Designing a nanobody against a SPOR domain-containing protein

A surface that mixes aromatic rings with charged side chains poses an awkward chemical problem: a binder must cover the oily parts without stranding the charges away from water. This site, formed from helices, strands and loops of a SPOR domain-containing protein from a Cytophagales bacterium, was such a surface. Every structure and binding outcome below was computed by a predictive model, and none was measured.

Target sequence: MPTTTGYEYQRGGHPFELRTGHHVVVAVFATYEGAERYTARLNYNGYPAAKFGYLSVREQYYVYISYSADDVGQARTERDRVRRINRDQFSKAWVLSVVDRE

Starting nanobody: QVKLEESGGGLVQAGRSLRLSCAASEHLSSFNAVGWFRQAPGKERESVAVIFILSGLLSYADSVKGRFTISRDNAKKTLYLQMNSLKPEDTAVYYCAALRAGRKFRASWGQGTQVTVSS

The predicted pose of the binder on its target:
């Protein structure tokens, strides 16, 4: 399975814009409310560091359980770990890499 | 449009504490989220601490977790950020934000308050 996806990212606009770097994504939502509810559910169910962010080029919200600014290898290791530990929920976890195109 | 006014910023030595306040012109419960964001020179604005109103969830940036506490006083329409164990890396302009979701996501921002942490 491909493990790295890079997207152009225009700075500014949305308060929850995804930062540049590598995110272990576990769900994608078209709406703020979907992302918030899913993230809250994760926070209350063993993933208190889960967050979500917006990607303007896709107009979607991405729920992620891990972030690495500089180390895609670390992100891939964490993706593989959560796929193993929580196969029922995260068998399809993937790494989203956001690049800065200013 | 909602008005937000930050206060409590200033120059402080590393290791010390500050408390930021944000007075809102509307009840905080009318928003989907309220929170504190910051921007250091040359860096992106980042989320520091957010209250998600309907779920009650509190979210903190990893760099501030355990040191900063977000809270609110609904009667005073005021949002707070208690900042303990401050580090030079916390130096930034801090913004209060009130956020509404809908067909378009809408954010209202305060003017910002400077926090400068000296070593």
């Amino acid at each position: 399975m491909p493990t790295t996806t890079g997207y152009e990212y225009q700075r500014g606009g949305h308060p929850f814009e995804l930062r540049t770097g590598h995110h272990v994504v576990v769900a994608v939502f078209a709406t703020y409310e979907g992302a918030e509810r899913y993230t809250a559910r994760l926070n209350y169910n063993g993933y208190p560091a889960a967050k979500f962010g917006y990607l303007s080029v896709r107009e979607q919200y991405y729920v992620y359980i891990s972030y690495s600014a500089d180390d895609v290898g670390q992100a891939r290791t964490e993706r593989d770990r959560v796929r193993r530990i929580n196969r029922d929920q995260f068998s399809k976890a993937w790494v989203l890499s956001v690049v800065d195109r200013e | 449009q909602v008005k937000l006014e930050e206060s409590g910023g200033g120059l402080v030595q590393a290791g010390r504490s500050l408390r930021l306040s944000c007075a809102a012109s509307e009840h905080l419960s009318s928003f989907n989220a309220v929170g504190w964001f910051r921007q250091a020179p040359g860096k992106e604005r980042e989320s520091v601490a957010v209250i998600f109103i309907l779920s009650g969830l509190l979210s903190y940036a990893d760099s501030v977790k355990g040191r900063f506490t977000i809270s609110r006083d609904n009667a005073k329409k005021t949002l707070y950020l208690q900042m303990n164990s401050l580090k030079p890396e916390d130096t930034a302009v801090y913004y209060c934000a009130a956020l509404r979701a809908g067909r378009k996501f809408r954010a209202s921002w305060g003017q910002g308050t400077q926090v400068t942490v000296s070593s």

Residues are numbered sequentially along each chain, without an antibody numbering scheme. Each round mutated the current lead, initially the starting nanobody. Mutations always refer to the binder, whose CDRs are its variable loops.

Round 1. Phe52Ser in CDR2 was paired with Gly102Asp in CDR3. The binder's Phe52 had nestled against target Phe16, Tyr32, Glu36 and Phe52, while Gly102 had no steady partner. With the current lead as the baseline, the pair sharply lowered predicted affinity. No reliable binding arrangement emerged. Removing a ring from an aromatic cluster was a plausible cause, but the new aspartate could have contributed.

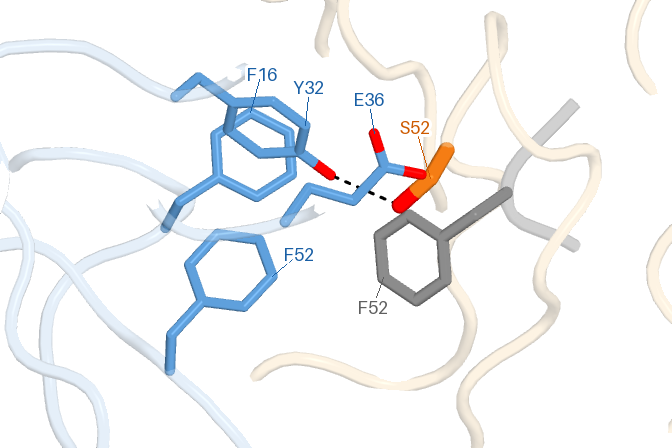
Phe52Ser beside target Phe16, Tyr32, Glu36 and Phe52, with the old side chain gray, the new one orange and target residues blue. Only one of the repeated predictions is pictured each time, with dashes for its possible hydrogen bonds; the text follows the consensus of the predictions, so the two can differ.

Round 2. Phe52Leu alone put a branched aliphatic side chain in that same cluster. This variant's predicted binding was weaker than the current lead's. Leucine kept target Phe16, Glu36 and Phe52 but lost Tyr32, and binder Phe37 and Ala107 lost their contacts with target Phe16 and Pro15, respectively. Hydrophobicity was apparently not enough without the ring's broad, flat face.

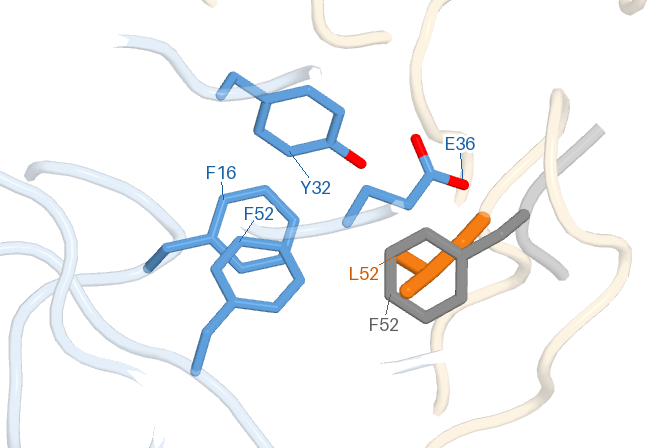
Phe52Leu with target Phe16, Tyr32, Glu36 and Phe52.

Round 3. Phe52Lys replaced the same ring with a flexible, positively charged chain. Predicted binding afterwards was much weaker, and the complex could not be modelled with confidence. Although target Glu36 offered an opposite charge, it probably could not repay the loss of the ring and the burial of an amine among aromatics.

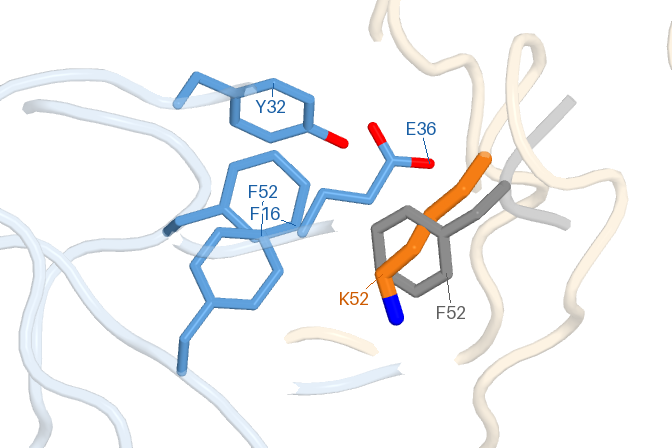
Phe52Lys with target Phe16, Tyr32, Glu36 and Phe52.

Round 4. Ala101Ser and Phe105Ser both fell in CDR3. Ala101 had touched target Tyr32, and Phe105 had lain across target His14, Pro15, Phe16 and Tyr32. With both serines, the binder was predicted to grip far worse. Ser101 still met Tyr32, while Ser105 hydrogen-bonded to target His14 and Tyr61 but gave up the ring's other partners. The new bonds seemed a poor exchange for nonpolar contact, though neither mutation was isolated.

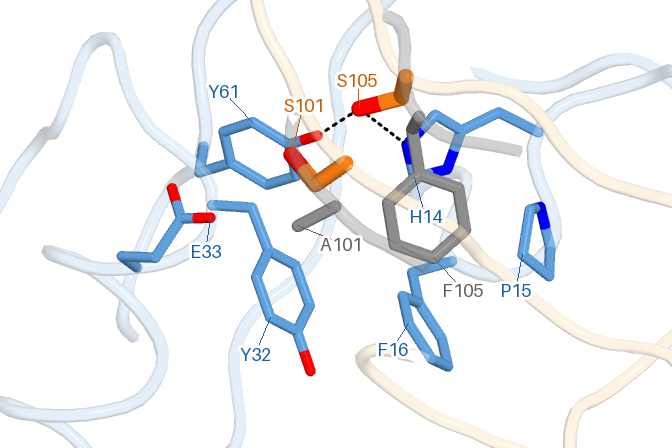
Phe105Ser and Ala101Ser near target His14, Pro15, Phe16, Tyr32 and Tyr61.

Round 5. Ala33Val in CDR1 accompanied Leu99Phe in CDR3. Ala33 had only grazed target Tyr32, and Leu99 had rested on target Pro15 and Phe16. Relative to the current lead, predicted affinity fell steeply. Val33 engaged Phe16 and Tyr32, and Phe99 kept leucine's partners, but the binder's Phe52 lost Tyr32 and its Asp62 lost a salt bridge to target Lys51. The added bulk may have crowded an already filled space.

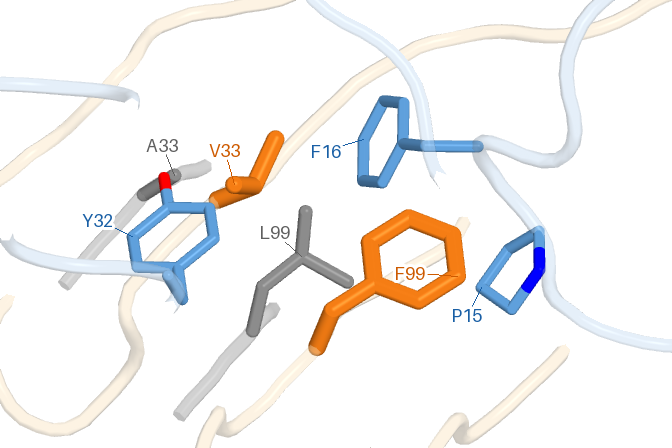
Leu99Phe and Ala33Val beside target Pro15, Phe16 and Tyr32.

Round 6. Leu57Ile altered a CDR2 residue that had leaned on Ala40 and Asn43 in a target helix. The variant's predicted binding was stronger than the current lead's, and it became the new lead. Isoleucine retained both contacts and added target Tyr44. Since the two side chains are isomers, the gain probably came from shape, with branching nearer the backbone suiting the helix surface.

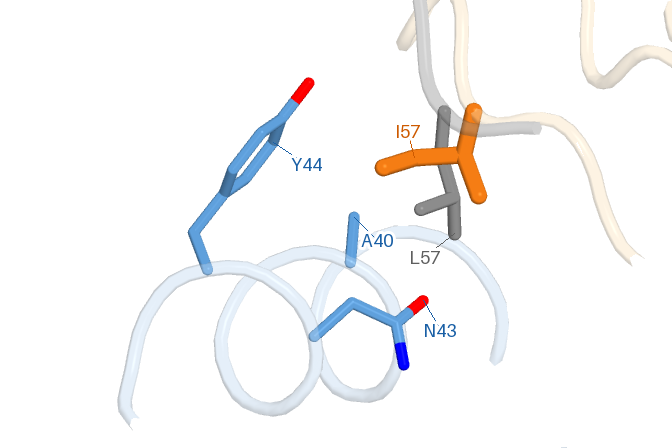
Leu57Ile against target Ala40, Asn43 and Tyr44.

Round 7. Ile53Phe and Leu54Lys changed neighbouring CDR2 residues that had only brushed target Glu36. Binding was predicted to be stronger, and both were carried forward. The new side chains remained just as marginal, so contacts did not explain the gain. Lysine might have offered a loose attraction to the glutamate, but the credit could not be divided.

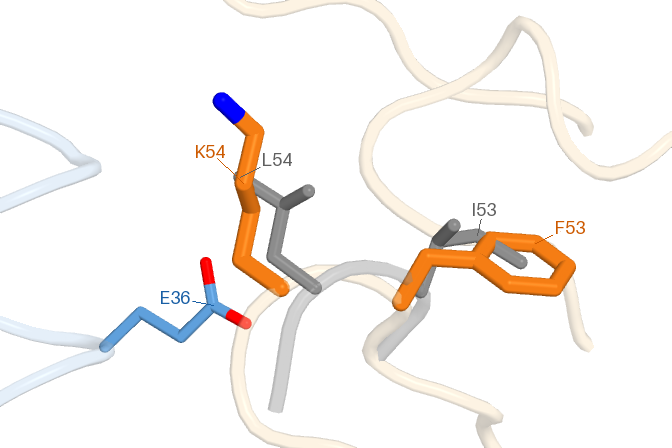
Leu54Lys and Ile53Phe near target Glu36.

Round 8. Phe53Leu came with Phe105Tyr. Phe53 had skimmed target Glu36, while Phe105 had covered the target's His14 to Phe16 loop and Tyr32. This binder was predicted to grip about as well as the current lead, which was retained. Leu53 had no steady contact. In a shifted pose, Tyr105 hydrogen-bonded to the backbone of target His14 and lay against His14 and target Tyr54. New contacts perhaps balanced those surrendered at Pro15, Phe16 and Tyr32.

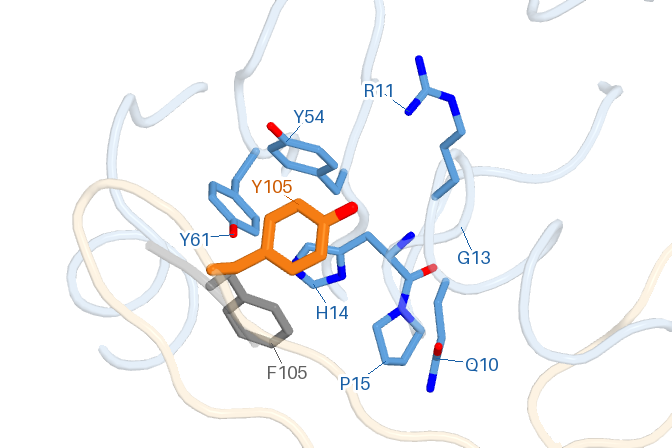
Phe105Tyr among target His14, Pro15, Tyr54 and Tyr61.

Round 9. Phe105Pro alone exchanged the aromatic side chain over that loop and Tyr32 for a small ring tied to the backbone. Against the current lead, it greatly lowered predicted affinity. The pose moved, leaving Pro105 against target His14, Tyr54 and Tyr61, and the salt bridge to target Lys51 disappeared. Proline probably covered too little surface and may also have distorted CDR3.

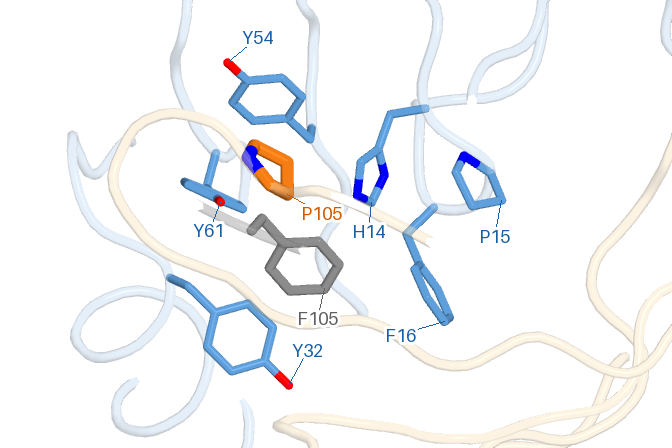
Phe105Pro with target His14, Pro15, Phe16, Tyr32, Tyr54 and Tyr61.

Round 10. Asn32Lys in CDR1 was combined with Gly56Ser in CDR2. Asn32 had sat against target Tyr32, and Gly56 at the fringe of target Tyr44. The variant's modelled binding was weaker than the current lead's. Yet Lys32 kept Tyr32 and gained a salt bridge to target Glu33, while Ser56 stayed peripheral. The contacts left the decline unexplained, although exposed salt bridges often contribute little and replacing glycine can strain a turn.

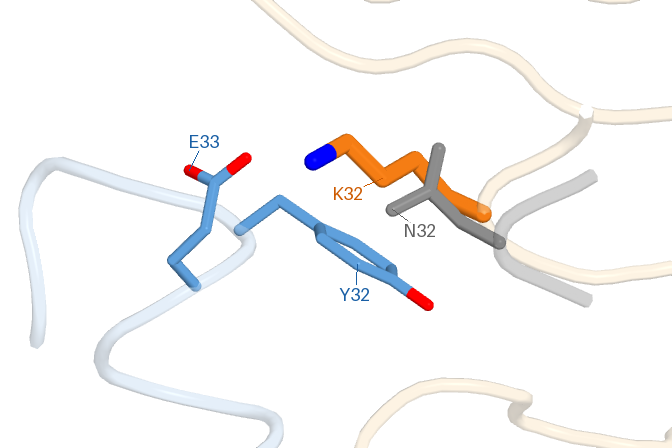
Asn32Lys beside target Tyr32 and Glu33.

Round 11. Ser59Phe enlarged a CDR2 residue that had made only glancing contact with target Lys51. Predicted binding was much weaker. The ring settled against Lys51, but the backbone hydrogen bond between binder Tyr60 and that lysine was lost. Such bonds need close, well-aligned partners, and the ring may have wedged them apart.

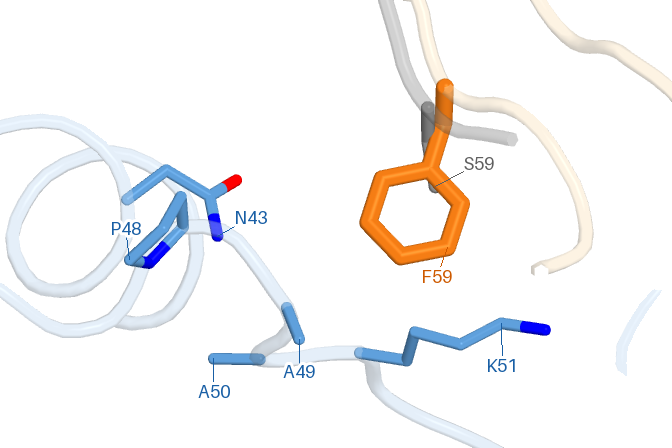
Ser59Phe near target Asn43, Pro48, Ala49, Ala50 and Lys51.

Round 12. Ile57Glu was made with Ala101Ser. Ile57 had fitted against target Ala40, Asn43 and Tyr44, and Ala101 against target Tyr32. With these mutations, the expected grip was far worse, and no dependable pose was found. A carboxylate would be costly to bury on that uncharged patch, but Ala101Ser had also been present in round 4 and could have shared responsibility.

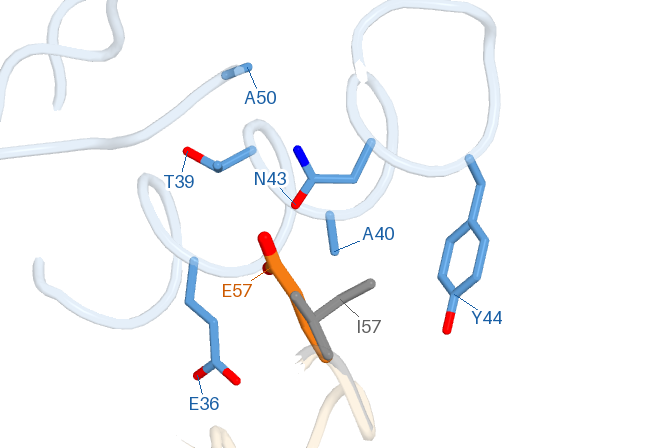
Ile57Glu, laid onto the earlier design's pose, near target Glu36, Thr39, Ala40, Asn43 and Tyr44.

Round 13. Val50Ile and Ser55Gly both lay in CDR2. Val50 had touched target Phe16. Ser55 had pressed against target Glu36 and hydrogen-bonded to it, with backbone hydrogen bonds to both Glu36 and target Tyr44. Compared with the current lead, predicted affinity dropped substantially. Ile50 still met Phe16, but Gly55 kept only the bond to Tyr44. Losing the hold on Glu36 was the likelier cause, though crowding by isoleucine was not excluded.

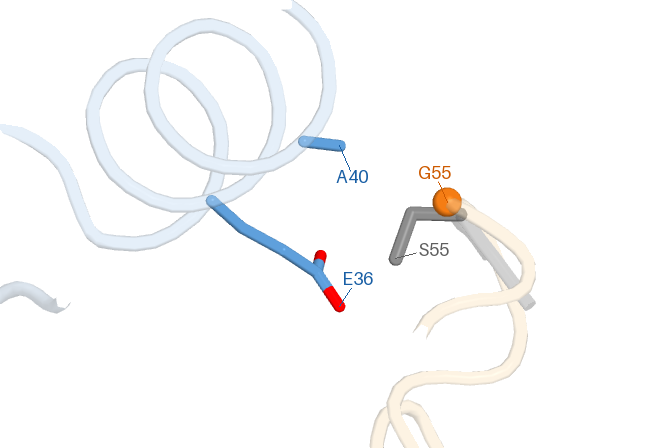
Ser55Gly beside target Glu36 and Ala40.

Round 14. Asn32Glu was paired with Phe105Ile. Both original residues had contacted target Tyr32, and Phe105 also target His14, Pro15 and Phe16. This variant was predicted to bind more weakly than the current lead. The pose shifted, Ile105 retained only Tyr32, and Glu32 kept that tyrosine but sat close to target Glu33 and Glu36. Charge repulsion and reduced coverage of the loop were both plausible costs.

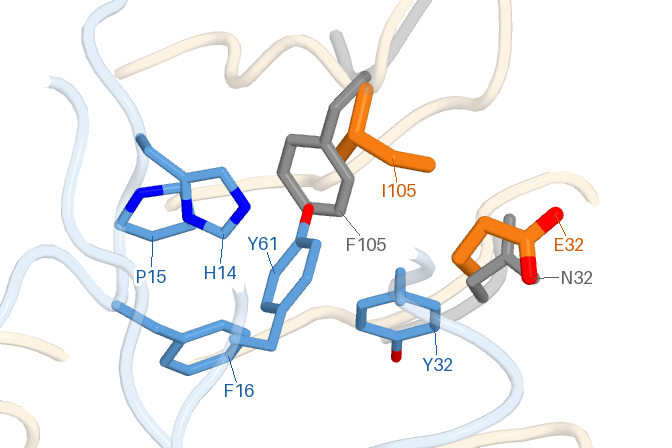
Phe105Ile and Asn32Glu near target His14, Pro15, Phe16, Tyr32 and Tyr61.

Round 15. Asn32Asp and Phe52Ile changed the residue beside target Tyr32 and the ring among target Phe16, Tyr32, Glu36 and Phe52. Computed binding afterwards was far weaker. Asp32 stayed on Tyr32, but Ile52 reached only Glu36 and Phe52, and binder Phe105 also lost Phe16 and Tyr32. This suggested that the binder's rings supported each other, although the added negative charge may have mattered too.

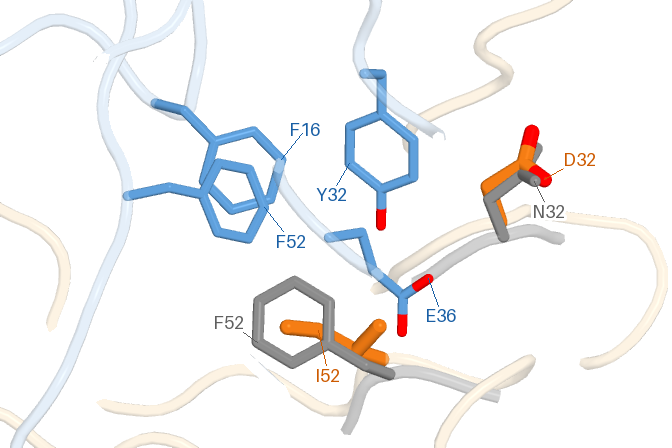
Phe52Ile and Asn32Asp with target Phe16, Tyr32, Glu36 and Phe52.

Round 16. Ala33Arg and Ala101Asn replaced small residues by target Tyr32, the first just within reach and the second in direct contact. The binder was predicted to grip much worse, and its placement became uncertain. There may have been too little room for larger polar side chains, though either mutation could have been responsible.

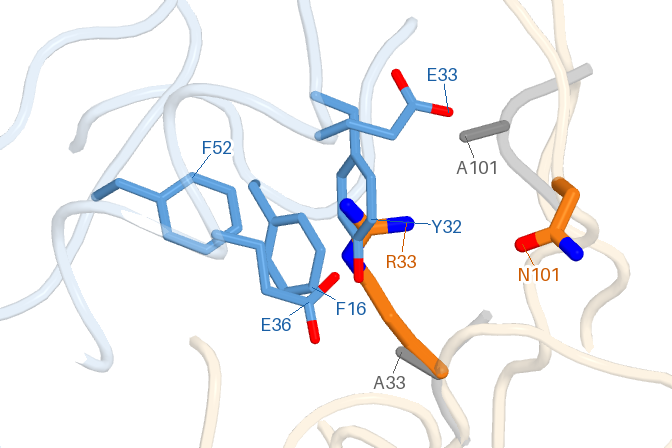
Ala33Arg and Ala101Asn, laid onto the earlier design's pose, near target Phe16, Tyr32, Glu33, Glu36 and Phe52.

Round 17. Phe53Pro accompanied Leu99Ala. Phe53 had been marginal to target Glu36, whereas Leu99 had covered target Pro15 and Phe16. From the current lead's baseline, predicted affinity fell heavily, and no trustworthy arrangement resulted. Alanine could have left a cavity over the target loop, and proline could have bent CDR2 out of shape.

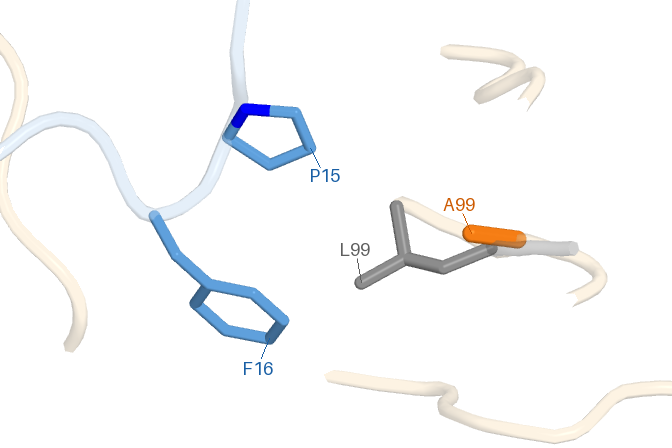
Leu99Ala, laid onto the earlier design's pose, beside target Pro15 and Phe16.

Round 18. Lys54Arg was combined with Ile57Met. Lys54 had hovered at the edge of target Glu36, and Ile57 had rested on target Ala40, Asn43 and Tyr44. The variant's predicted binding was stronger than the current lead's, so it took over. Arg54 remained peripheral. Met57 lay along target Thr39, Ala40 and Asn43 and made a backbone hydrogen bond to Tyr44. Its flexible chain may have followed the helix better, though its effect was not separated from arginine's.

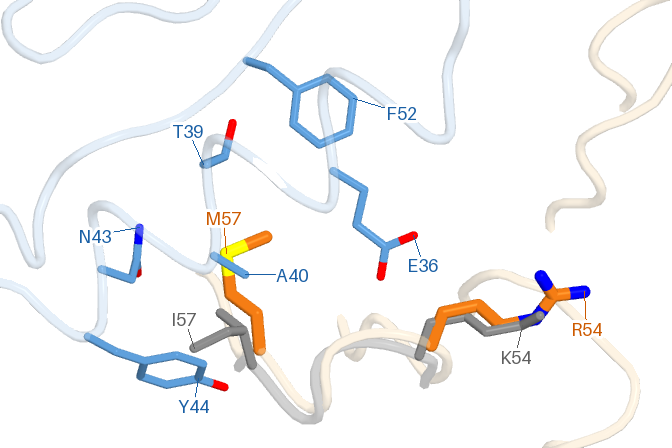
Ile57Met and Lys54Arg near target Glu36, Thr39, Ala40, Asn43 and Tyr44.

Round 19. Gly56Ile in CDR2 came with Ala107Thr in CDR3. Gly56 now had a backbone hydrogen bond to target Tyr44, and Ala107 touched target Pro15. Predicted binding was weaker, and neither mutation was kept. Both interactions survived, so the contacts offered no explanation. As in round 10, losing glycine may have strained the loop, but threonine's bulk was another candidate.

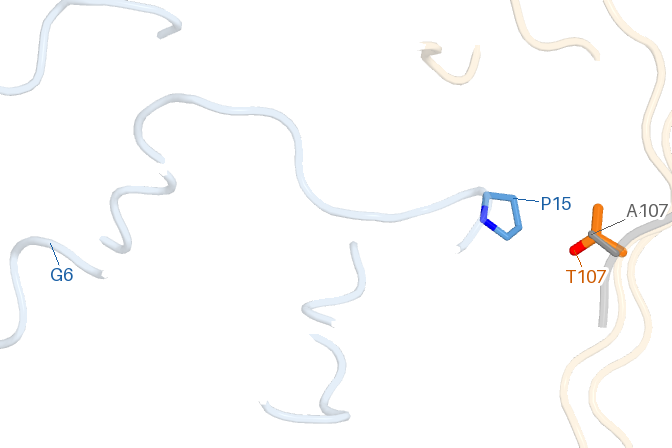
Ala107Thr near target Gly6 and Pro15.

The best design overall came from round 18. It differed from the start by Ile53Phe, Leu54Arg and Leu57Met, all in CDR2, and had a confidently modelled interface and much stronger predicted binding.

Final nanobody: QVKLEESGGGLVQAGRSLRLSCAASEHLSSFNAVGWFRQAPGKERESVAVIFFRSGMLSYADSVKGRFTISRDNAKKTLYLQMNSLKPEDTAVYYCAALRAGRKFRASWGQGTQVTVSS

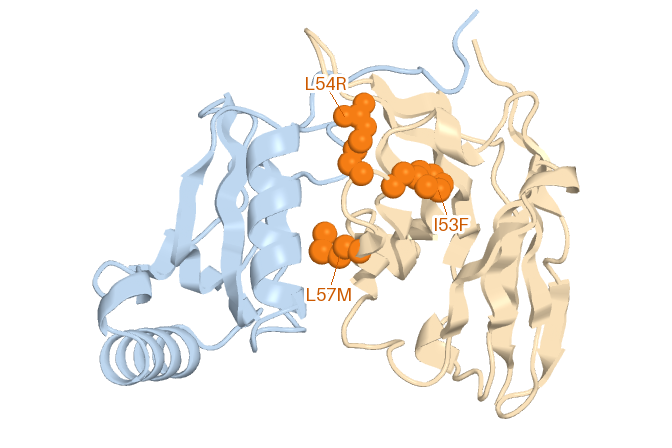
The whole final complex, with the target pale blue, the binder pale orange and side chains that differ from the start as orange spheres.

The predictions favored, above all, close nonpolar coverage of target Pro15, Phe16 and Tyr32. On the binder, that meant phenylalanine at 52 and an aromatic ring at 105, where tyrosine was tolerated in a paired change. Leu99, Val50 and framework Phe37 and Trp109 completed the patch, with alanines at 33, 101 and 107, although none of these supporting positions was tested alone.

Along the target helix, the predictions favored isoleucine or methionine at binder position 57, Ser55 hydrogen-bonded to target Glu36, and glycine at 56. Phe53 together with a basic residue at 54 also fared well, for reasons the contacts did not reveal. At the edges, the best design held target Lys51 through binder Tyr60 and Asp62, while framework Glu44, Arg45 and Glu46 made polar contacts with target Thr20, Tyr9 and Arg19, respectively.

The changes to avoid, on these predictions, were removing either central ring, crowding the residues around them and placing bulk at 59. Variants with acids at 32 or 57 also did poorly, though always alongside another mutation. A new contact was seldom worth having if it disturbed the existing fit.